Researcher: How does a small protein cover an exposed phenylalanine while also satisfying the serines, lysines and arginines around it? That is the problem at this largely helical site on a bacterial DNA-binding transcriptional regulator of the ArsR family.

The target sequence is: MDKQDTLAALAALSQETRLDIFRLLVEAGPEGRAVGRIGEALDLPSATLSFHLKELKHAGLVTVRRESRSLIYSASFSTMTGLIDYLTRNCCAGDPAACGIAPPTAAARKETA

The starting design, an 83-residue minibinder, is: GKKEAKEFIEYLLKLAEKLREEDEEHLVGLYEEFPKELEKLYEENPDMPLEELIEEQVREAGMDEEVLEFYKKELKEMKKELN

Predicted complex (target, then binder):
């Protein structure tokens, strides 16, 4: 990811509803969640959910696929890891050990459970 | 006005139809369901200015401020295309 992609992703995540949706999808893993289940879980009106999913998709943070009559949303784990990597690469004046950080090999270093 | 409300409702519904044709069905809730509810509110309040009608519908539906600004932006885009 470059700086502009990073800015777009951060802008999309800097909104309470979009952050809640993204977190739900991250927790769901690669399987994702049907749009109806997302709305139920977060108690969101249909238009609100559609709007925020559109913003997340435009920022590259989610993907959508059709399974039969259902639309399934998933977090983009490549975008998520790319964002984390951009924020942490070349940290600590090129010495991650000085900050107690593992060598820069995967963006998931910032991931928590 | 009354003419503006009908034009905006039709504008959003045309976008919904186009989204179905382009297999962007995940966005139809934004462009199809809202105009249908807006139409009902317009019929109950035919003298209400369109921007107030949009604000009232957003409030009644419990939508957030970003969604309100989205519809206001779409209204401005419609007026530019019709101009």

Modeller: Every structure and binding effect here, however plausible, is computed rather than measured. Each step edits the binder and is compared with the template, meaning the best design so far.

Researcher: Does the Gly62→Met + Asp64→Ser variant gain or lose affinity relative to the starting design?

Modeller: It loses predicted affinity. Both positions lie in a binder loop, where Gly62 has no steady target contact and Asp64 hydrogen-bonds to the target's His52. The variant has no reliable placement on the target. Serine may be a poorer partner for histidine, or the loop may need glycine's flexibility.

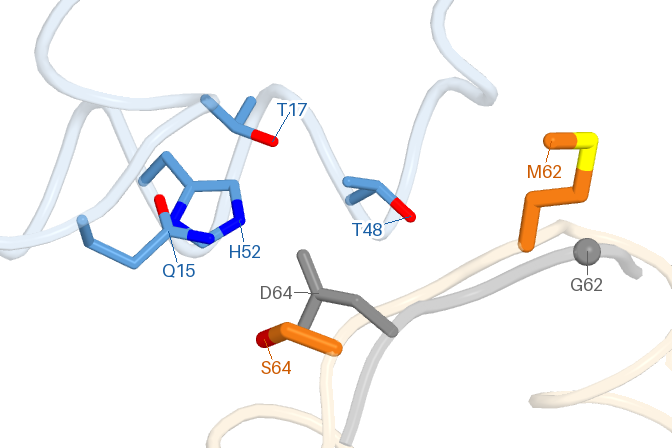
Asp64→Ser + Gly62→Met, with old side chains gray, new ones orange, and target residues Gln15, Thr17, Thr48 and His52 blue. These views use one predicted model apiece and draw its polar contacts as dashes; only those that persist from model to model count as bonds in the text.

Researcher: Does Glu25→Asp + Leu27→Glu + Leu30→Trp + Asp64→His leave binding better or worse?

Modeller: Worse, in the prediction. In the template's second helix, Glu25 forms a salt bridge with target Arg66, Leu27 rests against target Lys54, and Leu30 fits among target Ala47, Ser50, Phe51 and Lys54. The new contacts are uncertain. Tryptophan could crowd that patch, but Asp64's hydrogen bond is also at risk, so no single edit takes the blame.

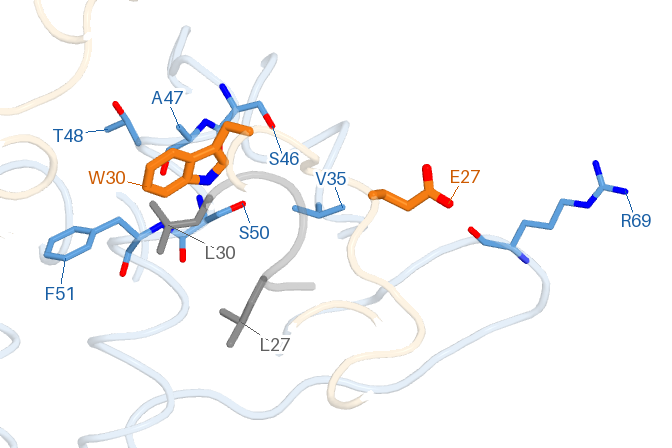
Leu30→Trp + Leu27→Glu, overlaid on the template's pose near target Ser46, Ala47, Ser50 and Phe51.

Researcher: Does Glu24→Asp + Glu25→Asn + Asp64→Glu + Tyr71→Gln leave binding unchanged?

Modeller: No, computed binding goes down, and no dependable complex emerges. In the template, Glu24 has no lasting partner and Tyr71 only grazes target Ala47. Asparagine removes the charge that pairs with target Arg66, and a longer acid at 64 may misalign with target His52. Any of the four could contribute.

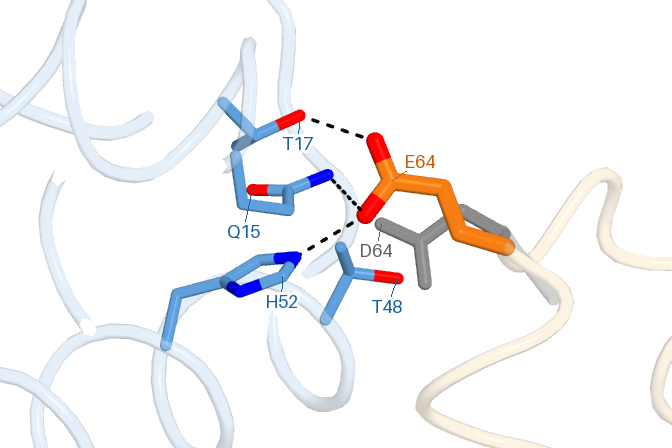
Asp64→Glu beside target Gln15, Thr17, Thr48 and His52.

Researcher: Compared with the template, does Leu27→Asp + Phe70→Thr improve binding?

Modeller: No, modelled binding declines. Leu27 lies against target Lys54, and Phe70, in the binder's fourth helix, against target Phe51. Where the replacements sit is unresolved, but both are smaller and more polar, so lost nonpolar packing is a likely cause. Offering the lysine an opposite charge does not rescue this pair.

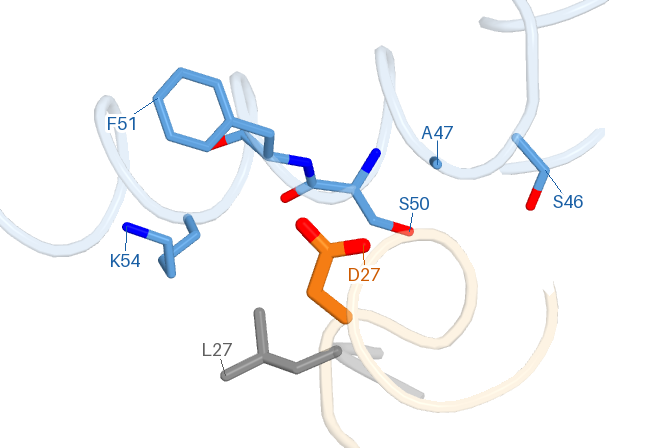
Leu27→Asp, overlaid on the template's pose near target Ser50, Phe51 and Lys54.

Researcher: What is the impact of Glu25→Ser + Glu66→Asp + Val67→Gly + Phe70→Glu on binding strength?

Modeller: Predicted strength decreases, so the starting design remains the template. Its Glu66, Val67 and Phe70 all press against target Phe51, with Glu66 also bridging to target Arg18 and Glu25 to target Arg66. The variant cannot be placed with confidence. The edits probably uncover the aromatic ring and weaken charge pairing, and glycine may loosen the helix.

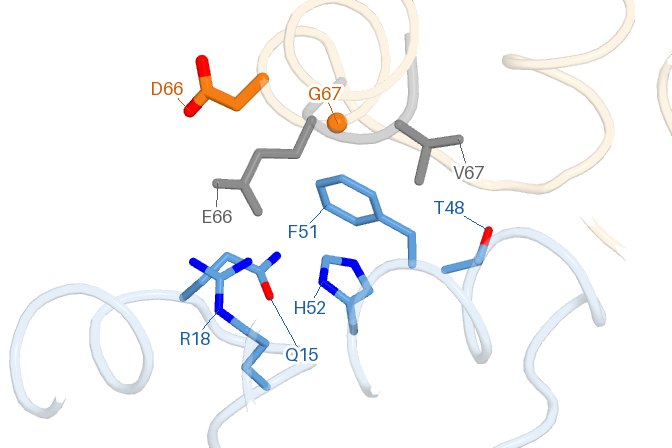
Glu66→Asp + Val67→Gly, overlaid on the template's pose near target Arg18, Thr48, Phe51 and His52.

Researcher: Does Leu13→Phe + Leu19→Tyr + Gly29→Pro + Leu30→Met gain or lose affinity?

Modeller: It gains a great deal of predicted affinity, and all four edits enter the template. Gly29 only skims the target, whereas Pro29 nestles against its Ser46 and Ser50. Met30 keeps leucine's contacts with target Ser50, Phe51 and Lys54, though not Ala47. Binder His26 gains a backbone hydrogen bond to target Ser50 while leaving target Tyr73, and binder Met63 loses its packing against Ala47.

Proline's ring may fill space that glycine leaves empty, and flexible methionine may settle more easily than branched leucine. Positions 13 and 19, in the first helix, make no steady target contact but could affect the fold, so the credit belongs to the set.

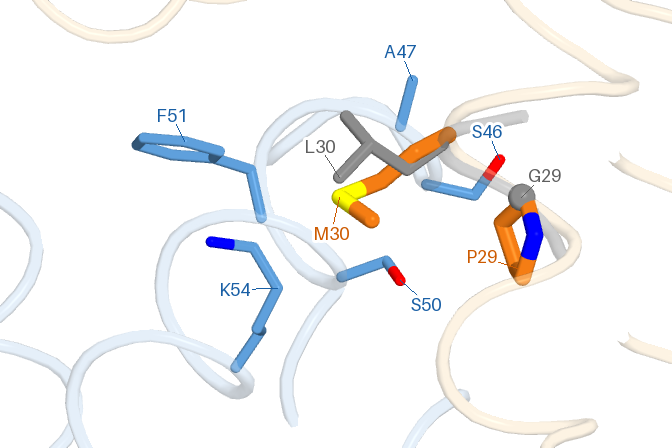
Leu30→Met + Gly29→Pro with target Ser46, Ala47, Ser50, Phe51 and Lys54.

Researcher: Is binding better or worse with Glu25→Thr + His26→Lys + Leu27→Met + Val67→Tyr?

Modeller: Far worse, as modelled. In the template these residues meet target Arg66 and Leu71, Ser50, Lys54, and Phe51, respectively. With no trustworthy arrangement for the variant, I can only infer that tyrosine is too bulky for valine's place, or that removing an acid and adding a lysine suits this basic surface poorly.

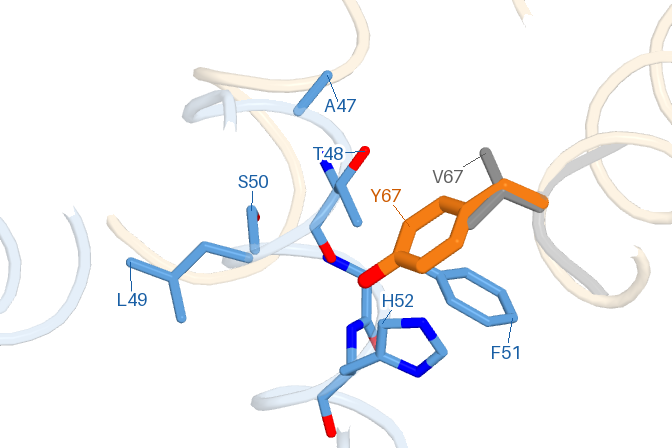
Val67→Tyr, overlaid on the template's pose near target Thr48, Phe51 and His52.

Researcher: Does Glu33→Asp leave binding unchanged?

Modeller: No, predicted binding goes up, and Asp33 is carried forward. Glu33, in the second helix, hydrogen-bonds to target Ser46 in the starting design but hardly touches it in the current template. Aspartate restores the bond, probably because a side chain one carbon shorter positions the carboxylate better. The gain comes even though binder Asp23 loses its salt bridge with target Arg66.

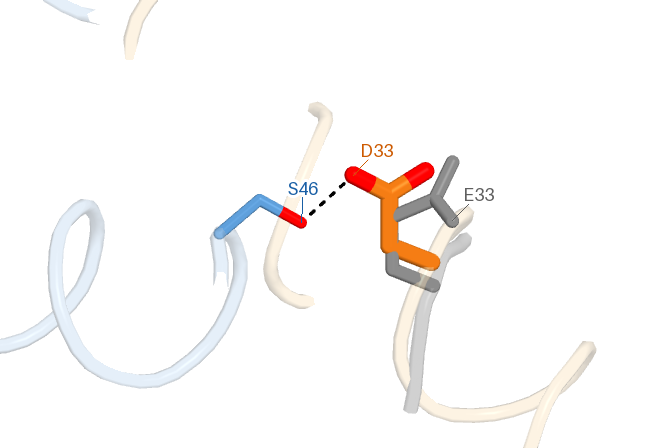
Glu33→Asp beside target Ser46.

Researcher: Does Met30→Lys + Asp33→Glu improve on the template?

Modeller: No, computed binding declines sharply, leaving the new contacts undefined. This step undoes the edit that restored the bond to target Ser46. It also puts a positive charge where methionine lies against target Ser50, Phe51 and Lys54. Repulsion from Lys54 is plausible, though its share cannot be separated out.

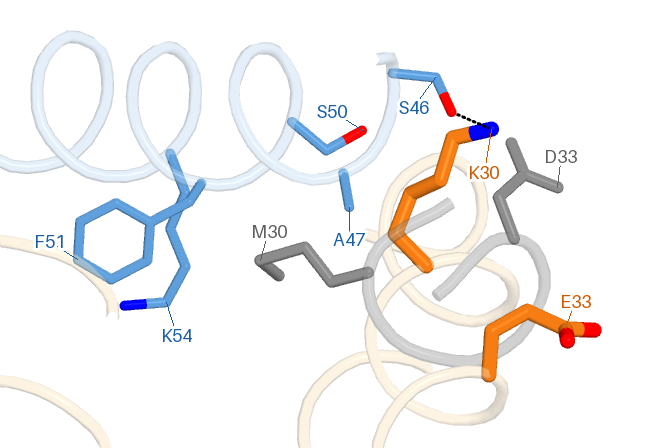
Met30→Lys + Asp33→Glu with target Ser46, Ser50, Phe51 and Lys54.

Researcher: What does Tyr71→Leu do to binding strength?

Modeller: Predicted strength decreases greatly, and the binder no longer docks convincingly. Its Tyr71, in the fourth helix, merely brushes target Ala47, so the contacts don't explain the loss. The ring may support the binder's own helix packing in a way leucine cannot.

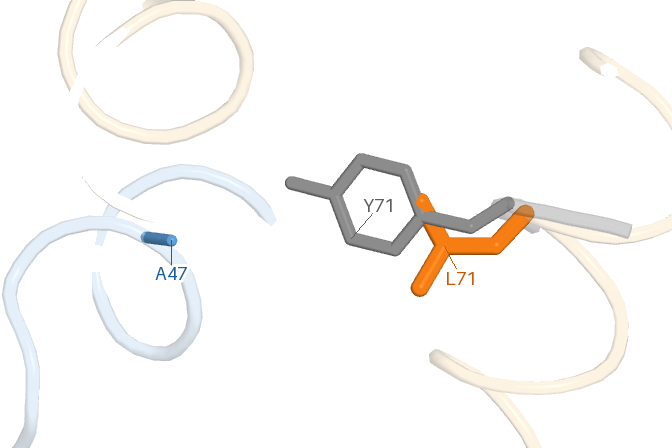
Tyr71→Leu near target Ala47.

Researcher: Is affinity gained or lost with Leu27→Phe + Pro29→Ser + Met30→Val + Met63→Leu?

Modeller: Much is lost, by the prediction. The template's Leu27, Pro29 and Met30 together cover target Ser46, Ser50, Phe51 and Lys54, while its loop residue Met63 lightly touches target Ala47 and Thr48. The variant's fit is unclear. Serine and valine may leave gaps, and phenylalanine may be awkward beside Lys54.

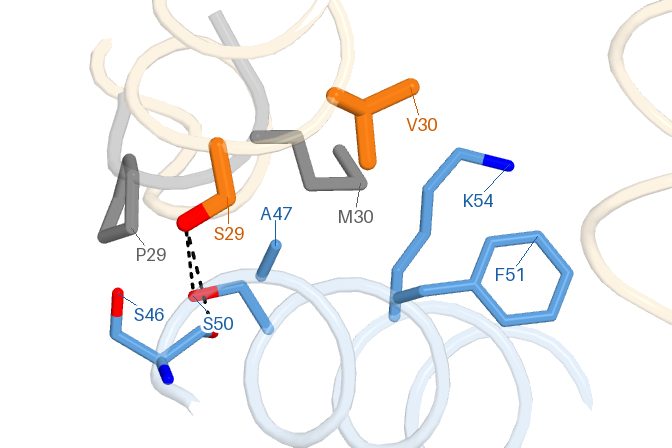
Met30→Val + Pro29→Ser with target Ser46, Ser50, Phe51 and Lys54.

Researcher: Tell me whether His26→Glu + Glu44→Lys + Glu56→Lys + Glu65→Lys leaves the design binding the target better or worse than the template does.

Modeller: Neither; modelled binding looks about equal, and the template stays. Glu26 keeps the backbone bond to target Ser50 and adds a salt bridge to target Lys57. Binder Asp23 regains target Arg66, and binder Met63 meets target Pro45. The three lysines, like the glutamates they replace, have no steady target partner. The extra contacts bring no evident net benefit.

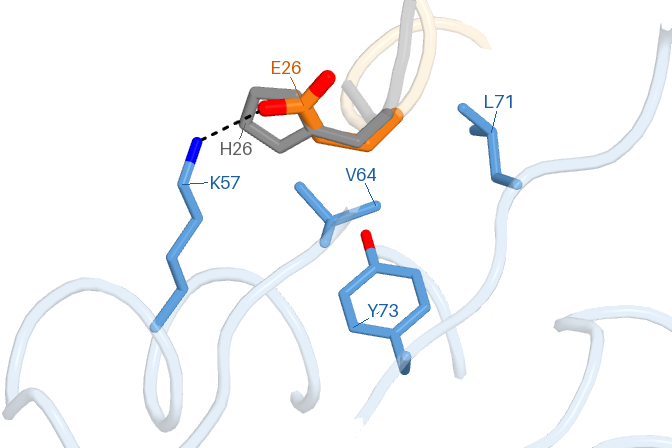
His26→Glu with target Lys57, Val64, Leu71 and Tyr73.

Researcher: Does His26→Glu alone leave binding unchanged?

Modeller: Yes, essentially unchanged in the prediction, so it is not kept. The bond to target Ser50 survives, as suits a backbone interaction, and the bridge to target Lys57 appears again. Such a charge pair may barely repay the cost of displacing water from both partners.

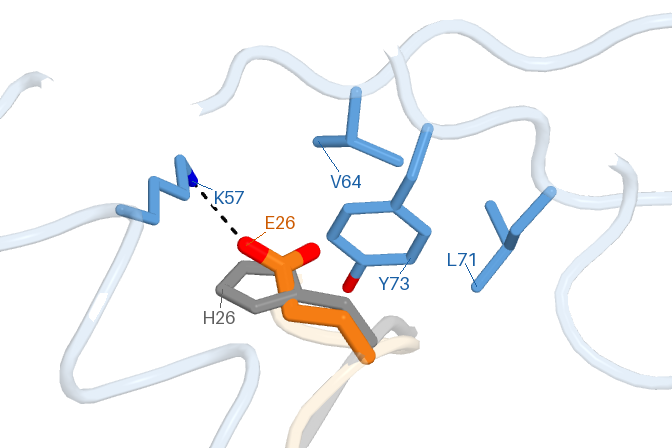
His26→Glu alone, near target Lys57, Val64, Leu71 and Tyr73.

Researcher: Does Leu50→Ala + Glu60→Lys improve binding?

Modeller: Yes, predicted binding improves, and both edits join the template. They sit in the binder's third helix, with no steady target contact before or after, so the interface offers no explanation. A smaller side chain and a reversed charge might adjust the binder's own packing, but neither edit is isolated.

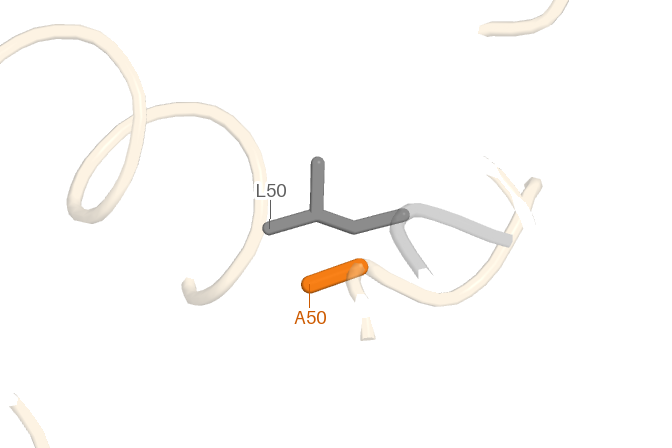
Leu50→Ala, with no target residue close enough to draw.

Researcher: On this template, what impact does His26→Glu have?

Modeller: Computed binding strength is about the same, and histidine stays. His26 here leans against target Lys57. Glutamate exchanges that packing for a salt bridge and keeps the backbone bond to target Ser50, apparently an even trade.

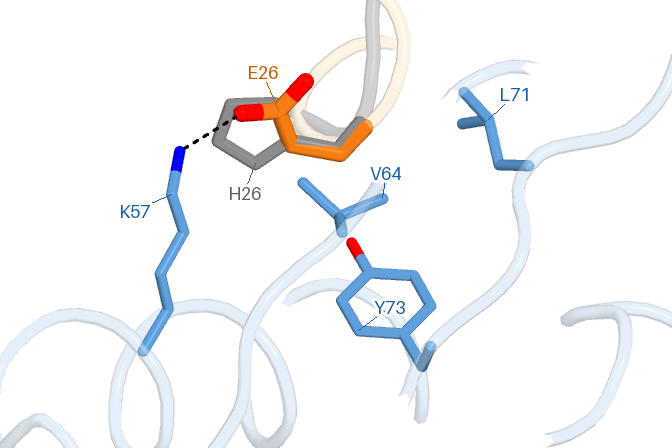
His26→Glu beside target Lys57, Val64, Leu71 and Tyr73.

Researcher: Does Glu77→Lys gain or lose affinity?

Modeller: Neither gain nor loss is predicted, so Glu77 remains. This fourth-helix position makes no lasting target contact with either side chain, which probably explains why reversing its charge matters little.

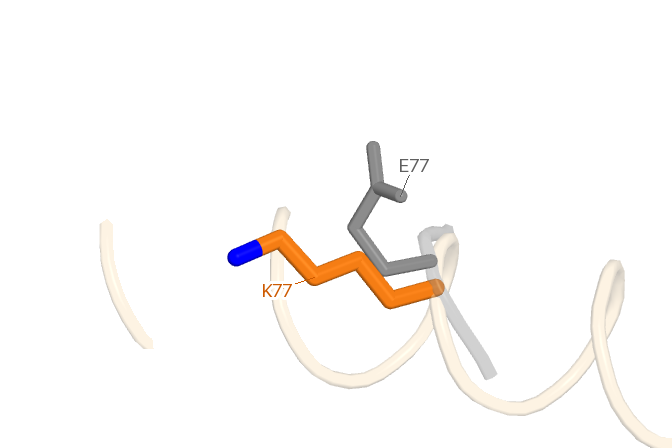
Glu77→Lys, with no target residue near enough to show.

Researcher: Does Leu15→Lys leave binding better or worse?

Modeller: Neither; expected binding is about equal, and the template keeps Leu15. Neither side chain engages the target from this spot in the first helix, and lysine's long stem may partly stand in for leucine within the binder.

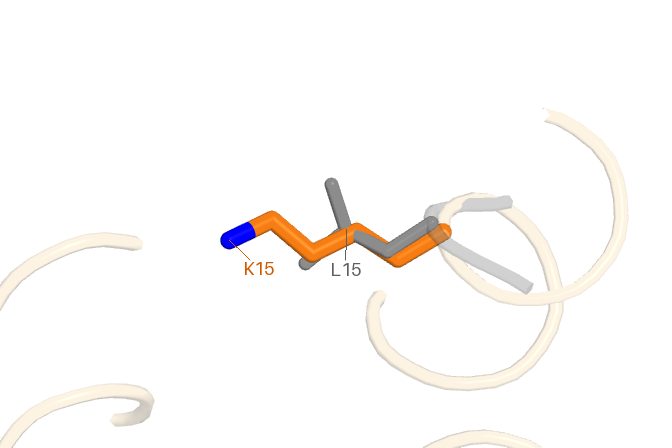
Leu15→Lys, with no target residue in drawing range.

Researcher: Which design is best overall?

Modeller: The one carrying Leu13→Phe + Leu19→Tyr + Gly29→Pro + Leu30→Met + Glu33→Asp + Leu50→Ala + Glu60→Lys. It is predicted to bind far better than the start, with a confidently modelled interface.

Its sequence is: GKKEAKEFIEYLFKLAEKYREEDEEHLVPMYEDFPKELEKLYEENPDMPAEELIEEQVRKAGMDEEVLEFYKKELKEMKKELN

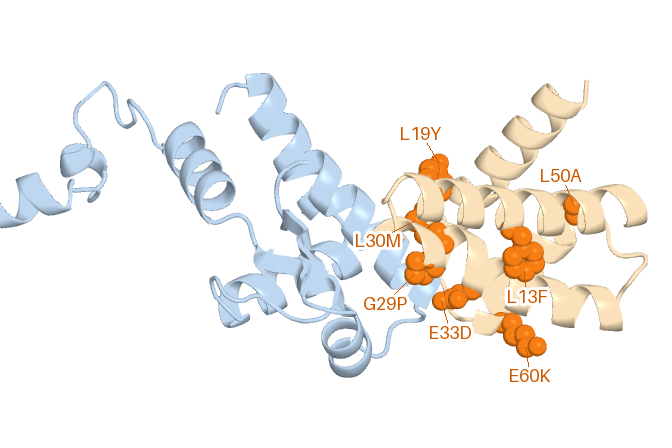
The whole final complex, with the target pale blue, the binder pale orange, and side chains that differ from the start as orange spheres.

Researcher: What does this target want from a binder?

Modeller: The predictions favor nonpolar cover for target Phe51, supplied by binder Met30, Val67 and Phe70, with Leu27 against target Lys54 and Pro29 against target Ser46 and Ser50. Around that core they favor well-placed binder acids: Glu25 for target Arg66, Glu66 for Arg18, Asp64 for His52, and Asp33, in preference to glutamate, for Ser46. Binder position 26 bonds through its backbone and accepts histidine or glutamate.

They also favor keeping binder Tyr71 and the Ala50 and Lys60 pair, despite little or no target contact. They disfavor charged, much smaller or much bulkier replacements in the nonpolar core, and disturbing the acids at 25, 64 and 66, although those warnings rest on combined edits.